# A nanobody on a helical face of a Chitinophaga protein

The nanobody covers a mostly helical surface of its target, a phosphopantetheine attachment site domain from Chitinophaga. Leucines and aromatic rings make up much of this face, interspersed with serines and aspartates.

Target sequence: MVIPETLESYLLSELRARLPVPQLFTDELIRLNLLYLFSQDDSASLQWVAFIESRFEISIPDHEVDYFFFSSLEHMAAVIIRHSPAVL

Starting nanobody: DVQLVESGGGLVQAGGSLGLSCAASGTISSINAMGWYRQAPGKQREMVATSNTGGETNYADSAKGRFTISRDNAKNTVYLQMNSLKPEDTAVYYCNYLYLTRRRYVIAYWGQGTQVTVSS

Co-folded model of the target and the binder:
């Protein structure tokens, strides 16, 4: 088992485990298809937010759970960092 | 609801070009992504190119340098210009429309697909 080296690496590992990611998708393809992947499973977006809030012990304001949160891994990570004092 | 109408597919020689278009109609969200996916027989559907309302575009490695996606927001229409076509580009090409609902669901709409066949 490989320990993730960055927040984005960790998020990619969890996204791969929780979304219907095709077997041949690289991490780059996950990044490029993130919104599409969230569209493949009912409630995946809401379940992901619940997981993030529980895992990082944060509360994400509703206005930050937006299109860009689900479409950009960089933006998603920035939102987590902004609300998490433990990610220094 | 959103309906998608694709056009522009067909048969072309290797090295040739084709343009695809896809017009979205119905209840159009102000922030959305549209794009092209393709599926060859016996293969999984794969992303080719996407464009969002903010002007951000993304390409699969197989499309970079040969295909160009563009978007007319006034017409809610996305275009794919495909140049230097190869037999491996043969597939059904699907237009796709993605958006986030107020309830935070990500919803996808798909066109019926258009066949692109590249002969050697």
């Amino acid at each position: 088992m490989v320990i993730p080296e960055t927040l984005e690496s960790y998020l990619l590992s969890e996204l791969r485990a929780r979304l219907p990611v095709p077997q041949l998708f690289t991490d780059e393809l996950i990044r490029l298809n993130l919104l599409y992947l969230f569209s493949q499973d009912d409630s995946a977006s809401l379940q992901w937010v619940a997981f993030i809030e529980s895992r990082f012990e944060i509360s994400i304001p509703d206005h930050e759970v937006d299109y860009f949160f689900f479409s950009s891994l960089e933006h998603m990570a920035a939102v987590i960092i902004r609300h998490s004092p433990a990610v220094l | 609801d959103v309906q998608l109408v694709e056009s522009g597919g067909g048969l072309v020689q290797a090295g040739g070009s084709l343009g695809l278009s896809c017009a979205a109609s119905g209840t159009i969200s102000s922030i959305n992504a549209m794009g092209w996916y393709r599926q060859a027989p016996g293969k999984q559907r794969e992303m080719v190119a996407t464009s969002n309302t903010g002007g951000e575009t993304n390409y699969a490695d197989s499309a970079k340098g040969r295909f160009t996606i563009s978007r007319d927001n006034a017409k809610n229409t996305v275009y794919l210009q495909m140049n230097s076509l190869k037999p491996e580009d043969t597939a059904v090409y699907y237009c796709n429309y993605l958006y986030l609902t107020r309830r935070r669901y990500v919803i996808a709409y798909w066109g019926q697909g258009t066949q692109v066949t590249v002969s050697s």

Numbering is sequential along each chain, with no antibody scheme applied. All structures and effects here are predictions from a model, and none has been checked by experiment.

## CDR3 and the surface around target Asp42

The first step is Ala108→Gly in the nanobody's CDR3, removing a methyl group that only grazes target Ser39. The predicted effect is strongly negative, and no reliable pose emerges. So slight a contact hardly explains this; glycine may loosen the loop.

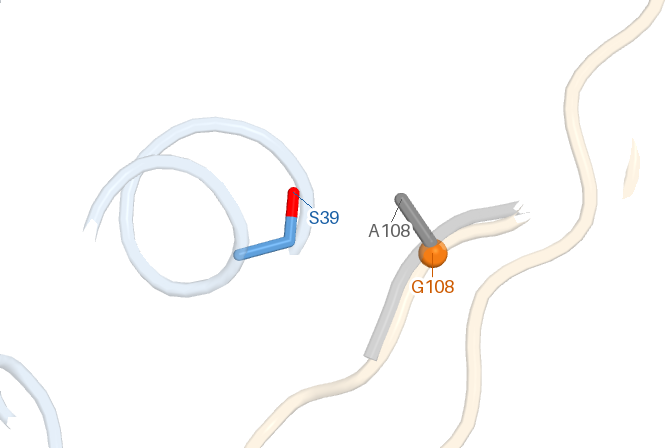
Ala108→Gly beside target Ser39, with the old side chain gray, the new one orange and the target blue. The close-ups each come from a single predicted structure, whose polar contacts are dashed; the text counts only contacts that most of the models share.

Next come Leu100→Tyr and Arg104→Lys. The leucine rests on target Asp66 and Phe70, while the arginine touches target Leu46, hydrogen-bonds to the target backbone at Asp62 and Val65, and bonds through its own backbone to target Ser45. The pair comes out far behind in the prediction, with no convincing placement. Lysine probably cannot reproduce arginine's spread of hydrogen bonds, and tyrosine may be too large.

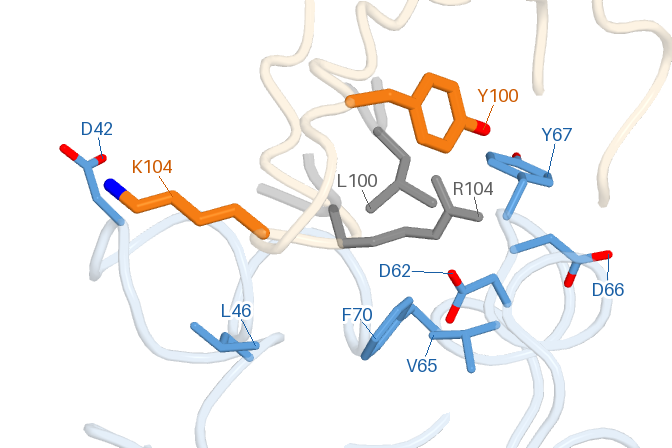
Leu100→Tyr and Arg104→Lys, with target Asp62, Val65, Asp66 and Phe70.

Arg104→Gly removes that same side chain, alongside Tyr105→Arg, which replaces a ring lying on target Leu46. The predicted effect is large and negative, leaving the pose uncertain. Losing the arginine's bonds to the target backbone is a plausible cause.

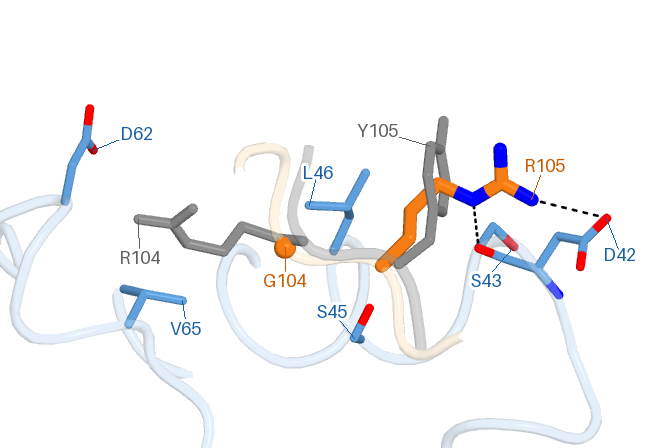
Arg104→Gly and Tyr105→Arg, with target Asp42, Leu46, Asp62 and Val65.

Tyr105→Arg is then paired with Asn58→Thr, at a CDR2 position touching target Leu32. The prediction is about level with the start, which stays in place. Thr58 keeps the contact, and Arg105 trades target Leu46 for a salt bridge to target Asp42. Since Arg105 is tolerated here, suspicion for the previous step falls on Gly104.

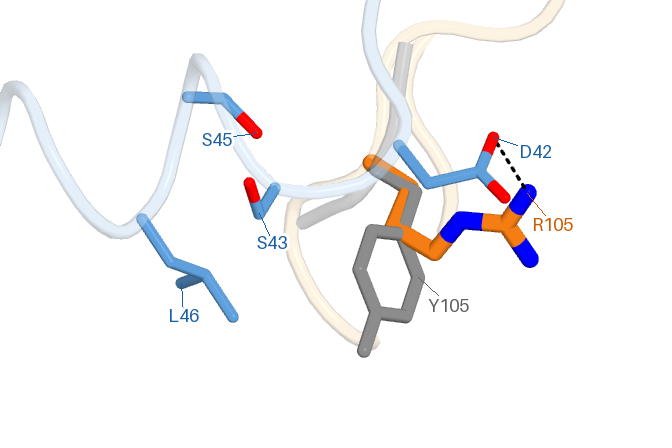
Tyr105→Arg, with target Asp42 and Leu46.

Ile107→Leu rearranges a side chain that brushes target Ser39. The predicted effect is neutral, and the edit is dropped. Leucine only skims target Ser39 and Asp42, so its shape probably matters little.

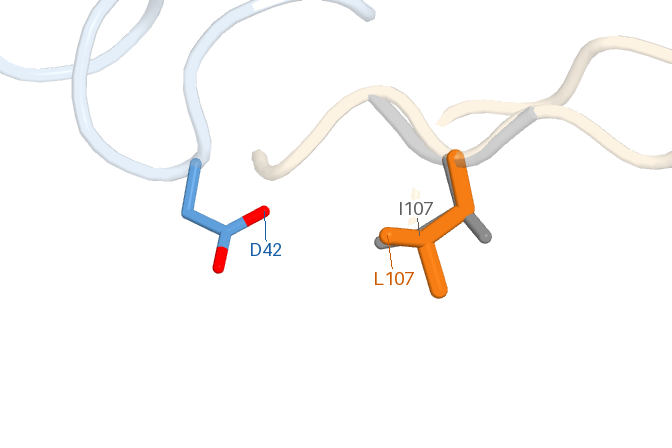
Ile107→Leu near target Asp42.

The next step combines Arg103→Ser with Tyr105→Arg; the old arginine scarcely reaches target Leu46, on which the tyrosine lies. This comes out ahead in the prediction and becomes the best design so far. Ser103 remains peripheral, and Arg105 again forms a salt bridge with target Asp42. Removing one arginine may relieve repulsion among three in a row, but neither edit is tested alone.

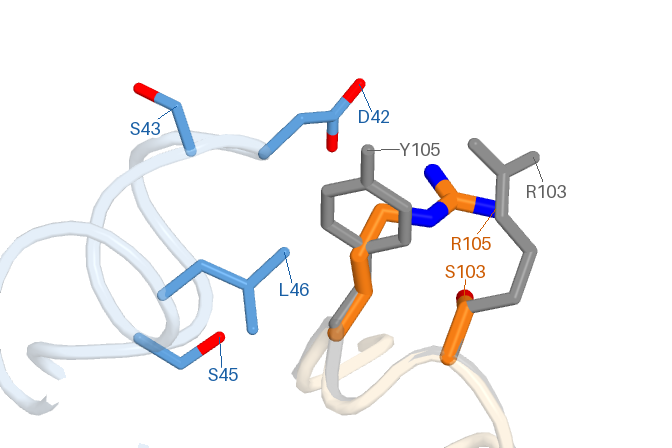
Arg103→Ser and Tyr105→Arg, with target Asp42, Ser45 and Leu46.

On that background, Leu100→Lys replaces a contact with target Asp66, Tyr67 and Phe70, and Arg105→Lys changes the partner of target Asp42. The variant falls far behind in the prediction and cannot be placed reliably. Partly burying a charge among aromatic rings is the likelier problem, though either lysine could contribute.

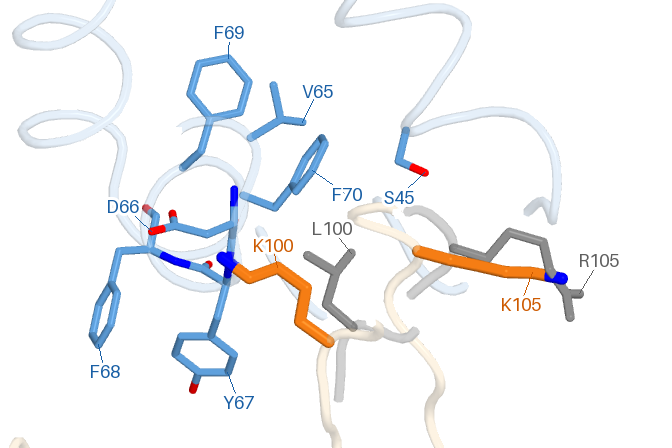
Leu100→Lys and Arg105→Lys laid onto the earlier design's pose, with target Asp66, Tyr67 and Phe70.

## Target Tyr67 and the Asp42 edge

Ile31→His changes a CDR1 residue leaning on target Tyr67, while Arg105→Tyr replaces the arginine paired with target Asp42. The predicted effect is negative. His31 reaches target Tyr67 and Phe68, the backbone of binder Asn32 gains a hydrogen bond to that tyrosine, and Tyr105 covers target Asp42 and Leu46. These contacts may not repay the lost salt bridge.

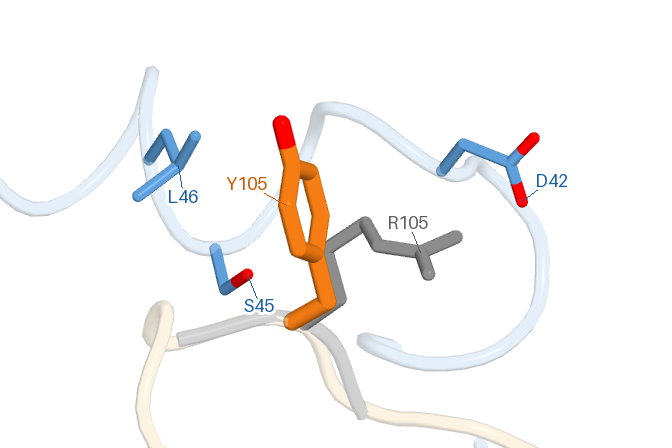
Arg105→Tyr, with target Asp42, Ser45 and Leu46.

Arg105→Tyr comes again with Ser103→Leu, where serine is at the fringe of target Leu46. This pair also comes out behind in the prediction. Leu103 adds almost no contact, and Tyr105 again sits against target Asp42 and Leu46. The shared edit suggests that this background prefers arginine near the aspartate.

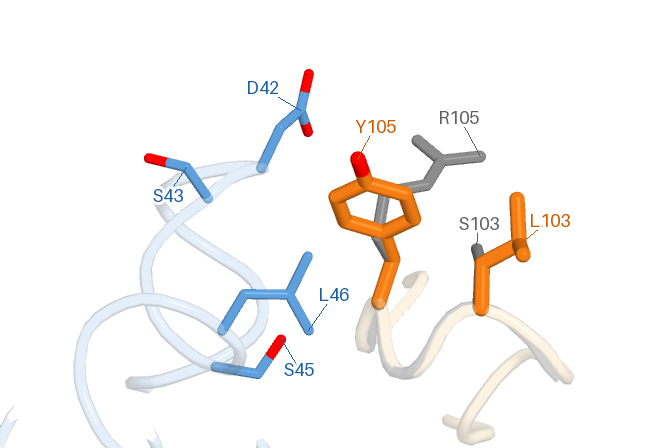
Ser103→Leu and Arg105→Tyr, with target Asp42, Ser43 and Leu46.

Ile31→Tyr and Asn52→Trp put two rings near target Tyr67, which the isoleucine contacts and the asparagine just brushes. Their predicted effect is strongly negative. Both rings meet that tyrosine, and Trp52 also reaches target Leu35 and Ser71, but binder Arg105 loses its salt bridge. The added bulk may shift the whole nanobody.

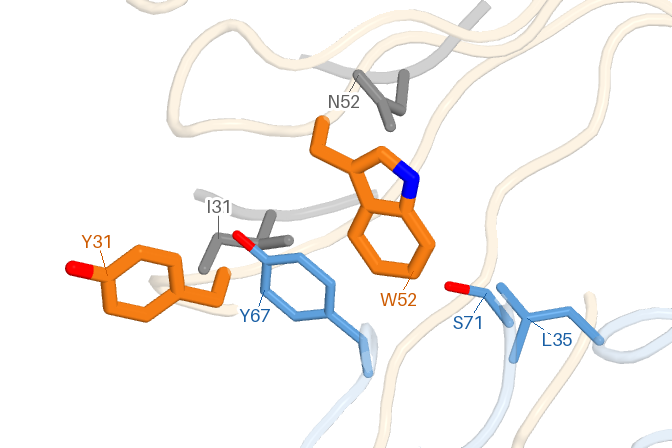
Ile31→Tyr and Asn52→Trp, with target Leu35, Tyr67 and Ser71.

Asn52→Asp changes the same lightly engaged CDR2 residue, together with Glu56→Ile, at a position with no lasting target contact. The design comes out ahead in the prediction, and both edits are carried forward. Asp52 lies against target Tyr67 and hydrogen-bonds to it, while Ile56 still has no steady partner. A carboxylate is a good acceptor for a tyrosine hydroxyl, which could explain the gain, although Ile56 may contribute indirectly.

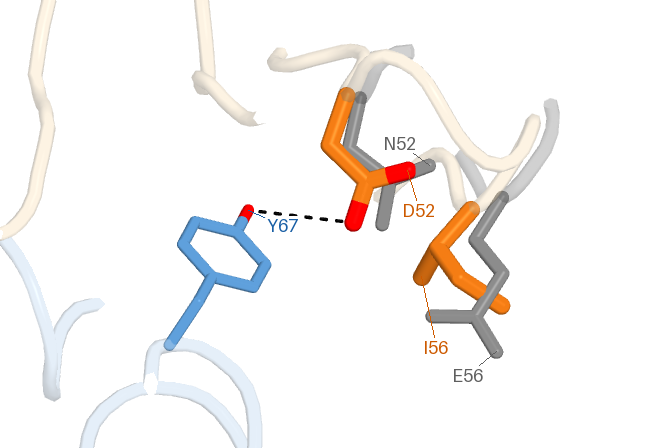
Asn52→Asp and Glu56→Ile, with target Tyr67.

Asn58→Ser shortens the residue on target Leu32, and Arg105→Tyr replaces an arginine that now touches target Asp42 without a salt bridge. The prediction puts this far behind the best design so far. Ser58 nearly loses its contact, Tyr105 spreads over target Asp42, Ser43 and Leu46, and binder Asp52 loses its hydrogen bond. The edits may together disturb how CDR2 sits.

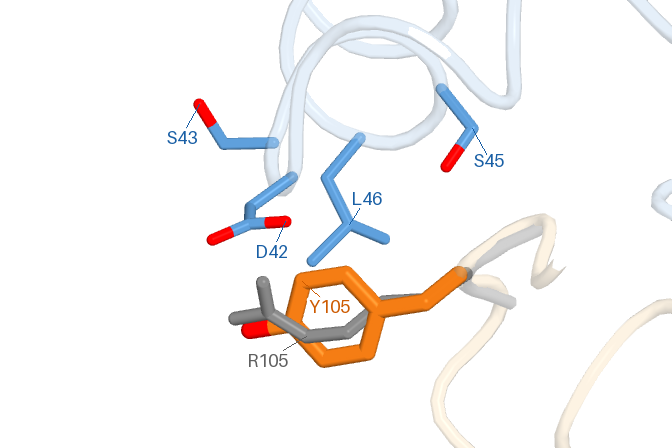
Arg105→Tyr, with target Asp42, Ser43, Ser45 and Leu46.

## In and around the hydrophobic centre

Leu100→Val shortens the side chain on target Asp66 and Phe70, while Val106→Met lengthens the one on target Leu35, Phe38 and Ser39. The predicted effect is sharply negative. Val100 adds target Tyr67; Met106 exchanges target Ser39 for Phe70 and bonds through its backbone to target Ser45. Other contacts appear, but binder Ile31 leaves target Tyr67, and binder Met47 and Asn58 leave target Leu32. The nanobody seems to tilt into a poorer fit.

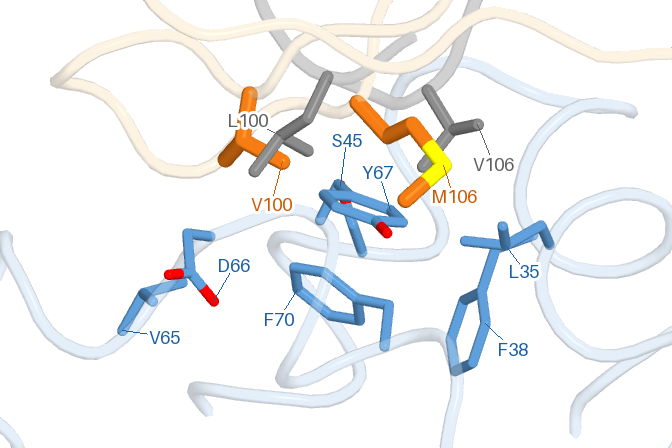
Leu100→Val and Val106→Met, with target Leu35, Phe38, Tyr67 and Phe70.

Ala108→His puts a ring where the methyl grazes target Ser39. It lands far behind in the prediction, without a dependable pose. As glycine also fares badly, alanine may be both small enough to fit and stiff enough to support the loop.

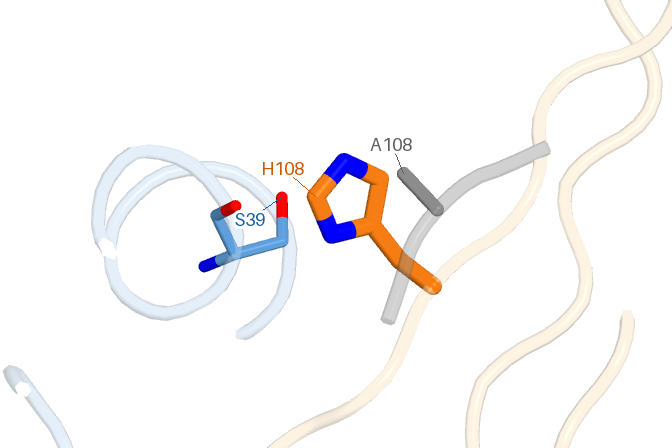
Ala108→His beside target Ser39.

Ala33→Tyr and Asp52→Leu alter two neighbours of target Tyr67, the second hydrogen-bonded to it. The predicted effect is heavily negative, and the model settles on no clear arrangement. Leucine cannot make the bond, and the new ring may crowd the target's own.

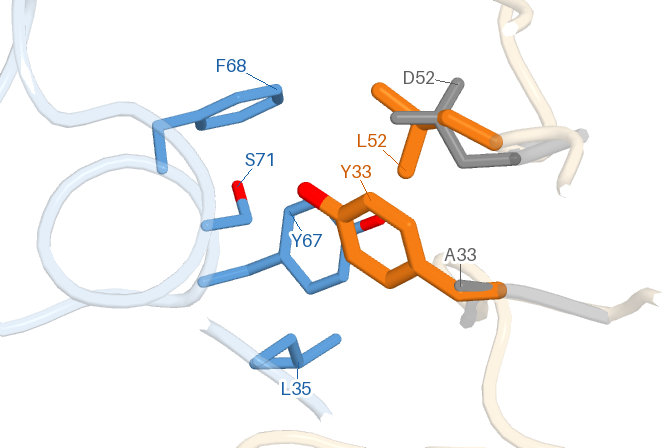
Ala33→Tyr and Asp52→Leu laid onto the earlier design's pose, with target Leu35, Tyr67 and Phe68.

Leu98→Ile moves a branch point in the CDR3 residue resting on target Leu35 and Tyr36. The predicted effect is positive, making this the best design so far. Ile98 keeps both contacts, and binder Val106 gains target Phe70. Branching nearer the backbone may steady the strand and seat the loop more snugly.

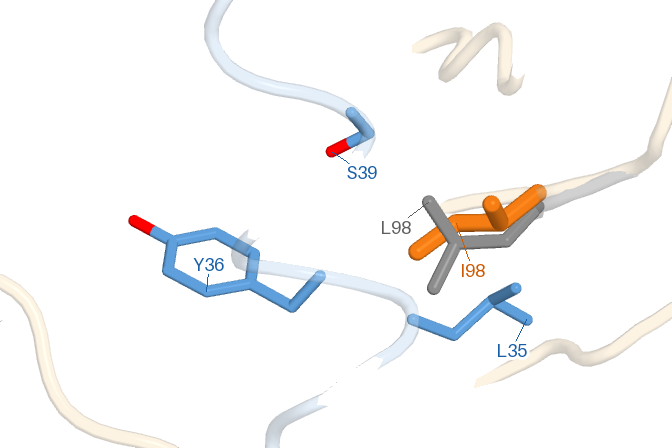
Leu98→Ile, with target Leu35, Tyr36 and Ser39.

Arg105→Asn replaces an arginine now lying on target Leu46, and Ala108→Leu enlarges the residue beside target Ser39. Together they come out far behind in the prediction. Asn105 hydrogen-bonds to the backbone of target Asp42, Leu108 meets target Tyr36 and Ser39, and binder Tyr37 bonds to target Asn33. These new contacts do not explain the loss, though it fits a preference for alanine at 108.

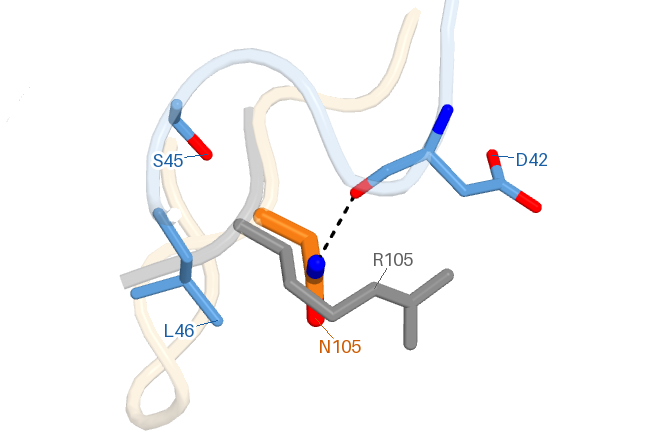
Arg105→Asn, with target Asp42, Ser45 and Leu46.

## The whole interface

The best design overall carries Asn52→Asp, Glu56→Ile, Leu98→Ile, Arg103→Ser and Tyr105→Arg. It comes out far ahead of the start in the prediction, with a confidently modelled interface.

Final nanobody: DVQLVESGGGLVQAGGSLGLSCAASGTISSINAMGWYRQAPGKQREMVATSDTGGITNYADSAKGRFTISRDNAKNTVYLQMNSLKPEDTAVYYCNYIYLTRSRRVIAYWGQGTQVTVSS

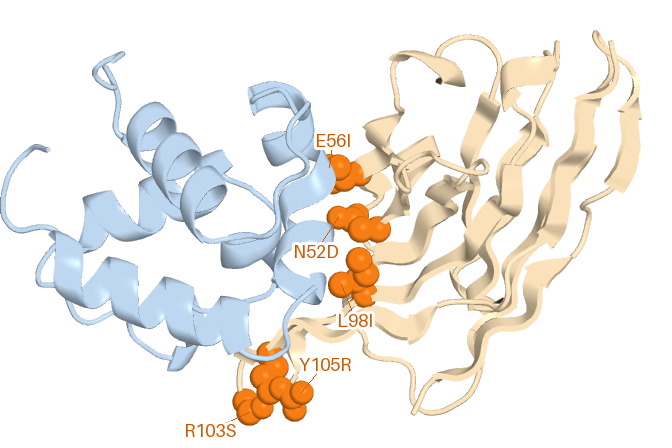
The final complex, with the target pale blue, the binder pale orange and side chains that differ from the start as orange spheres.

The predictions favor a centre of compact aliphatic side chains: binder Ile98, Leu100 and Val106 over target Leu35, Tyr36, Phe38 and Phe70. Beside them, framework Tyr37 and Trp110 meet target Tyr36, and binder Met47 and Asn58 cover target Leu32, although the framework is never varied.

Around that centre, they favor binder Arg104 bonding to the target backbone, and binder Ile31 with a short acceptor, Asp52, at target Tyr67. Binder Arg105 is favored in combination with Ser103, though its salt bridge does not persist in the final model, and position 108 is best left as alanine. They argue against bulky rings around target Tyr67, lysine in the hydrophobic centre, and new contacts that displace existing ones, though these cautions all rest on paired edits.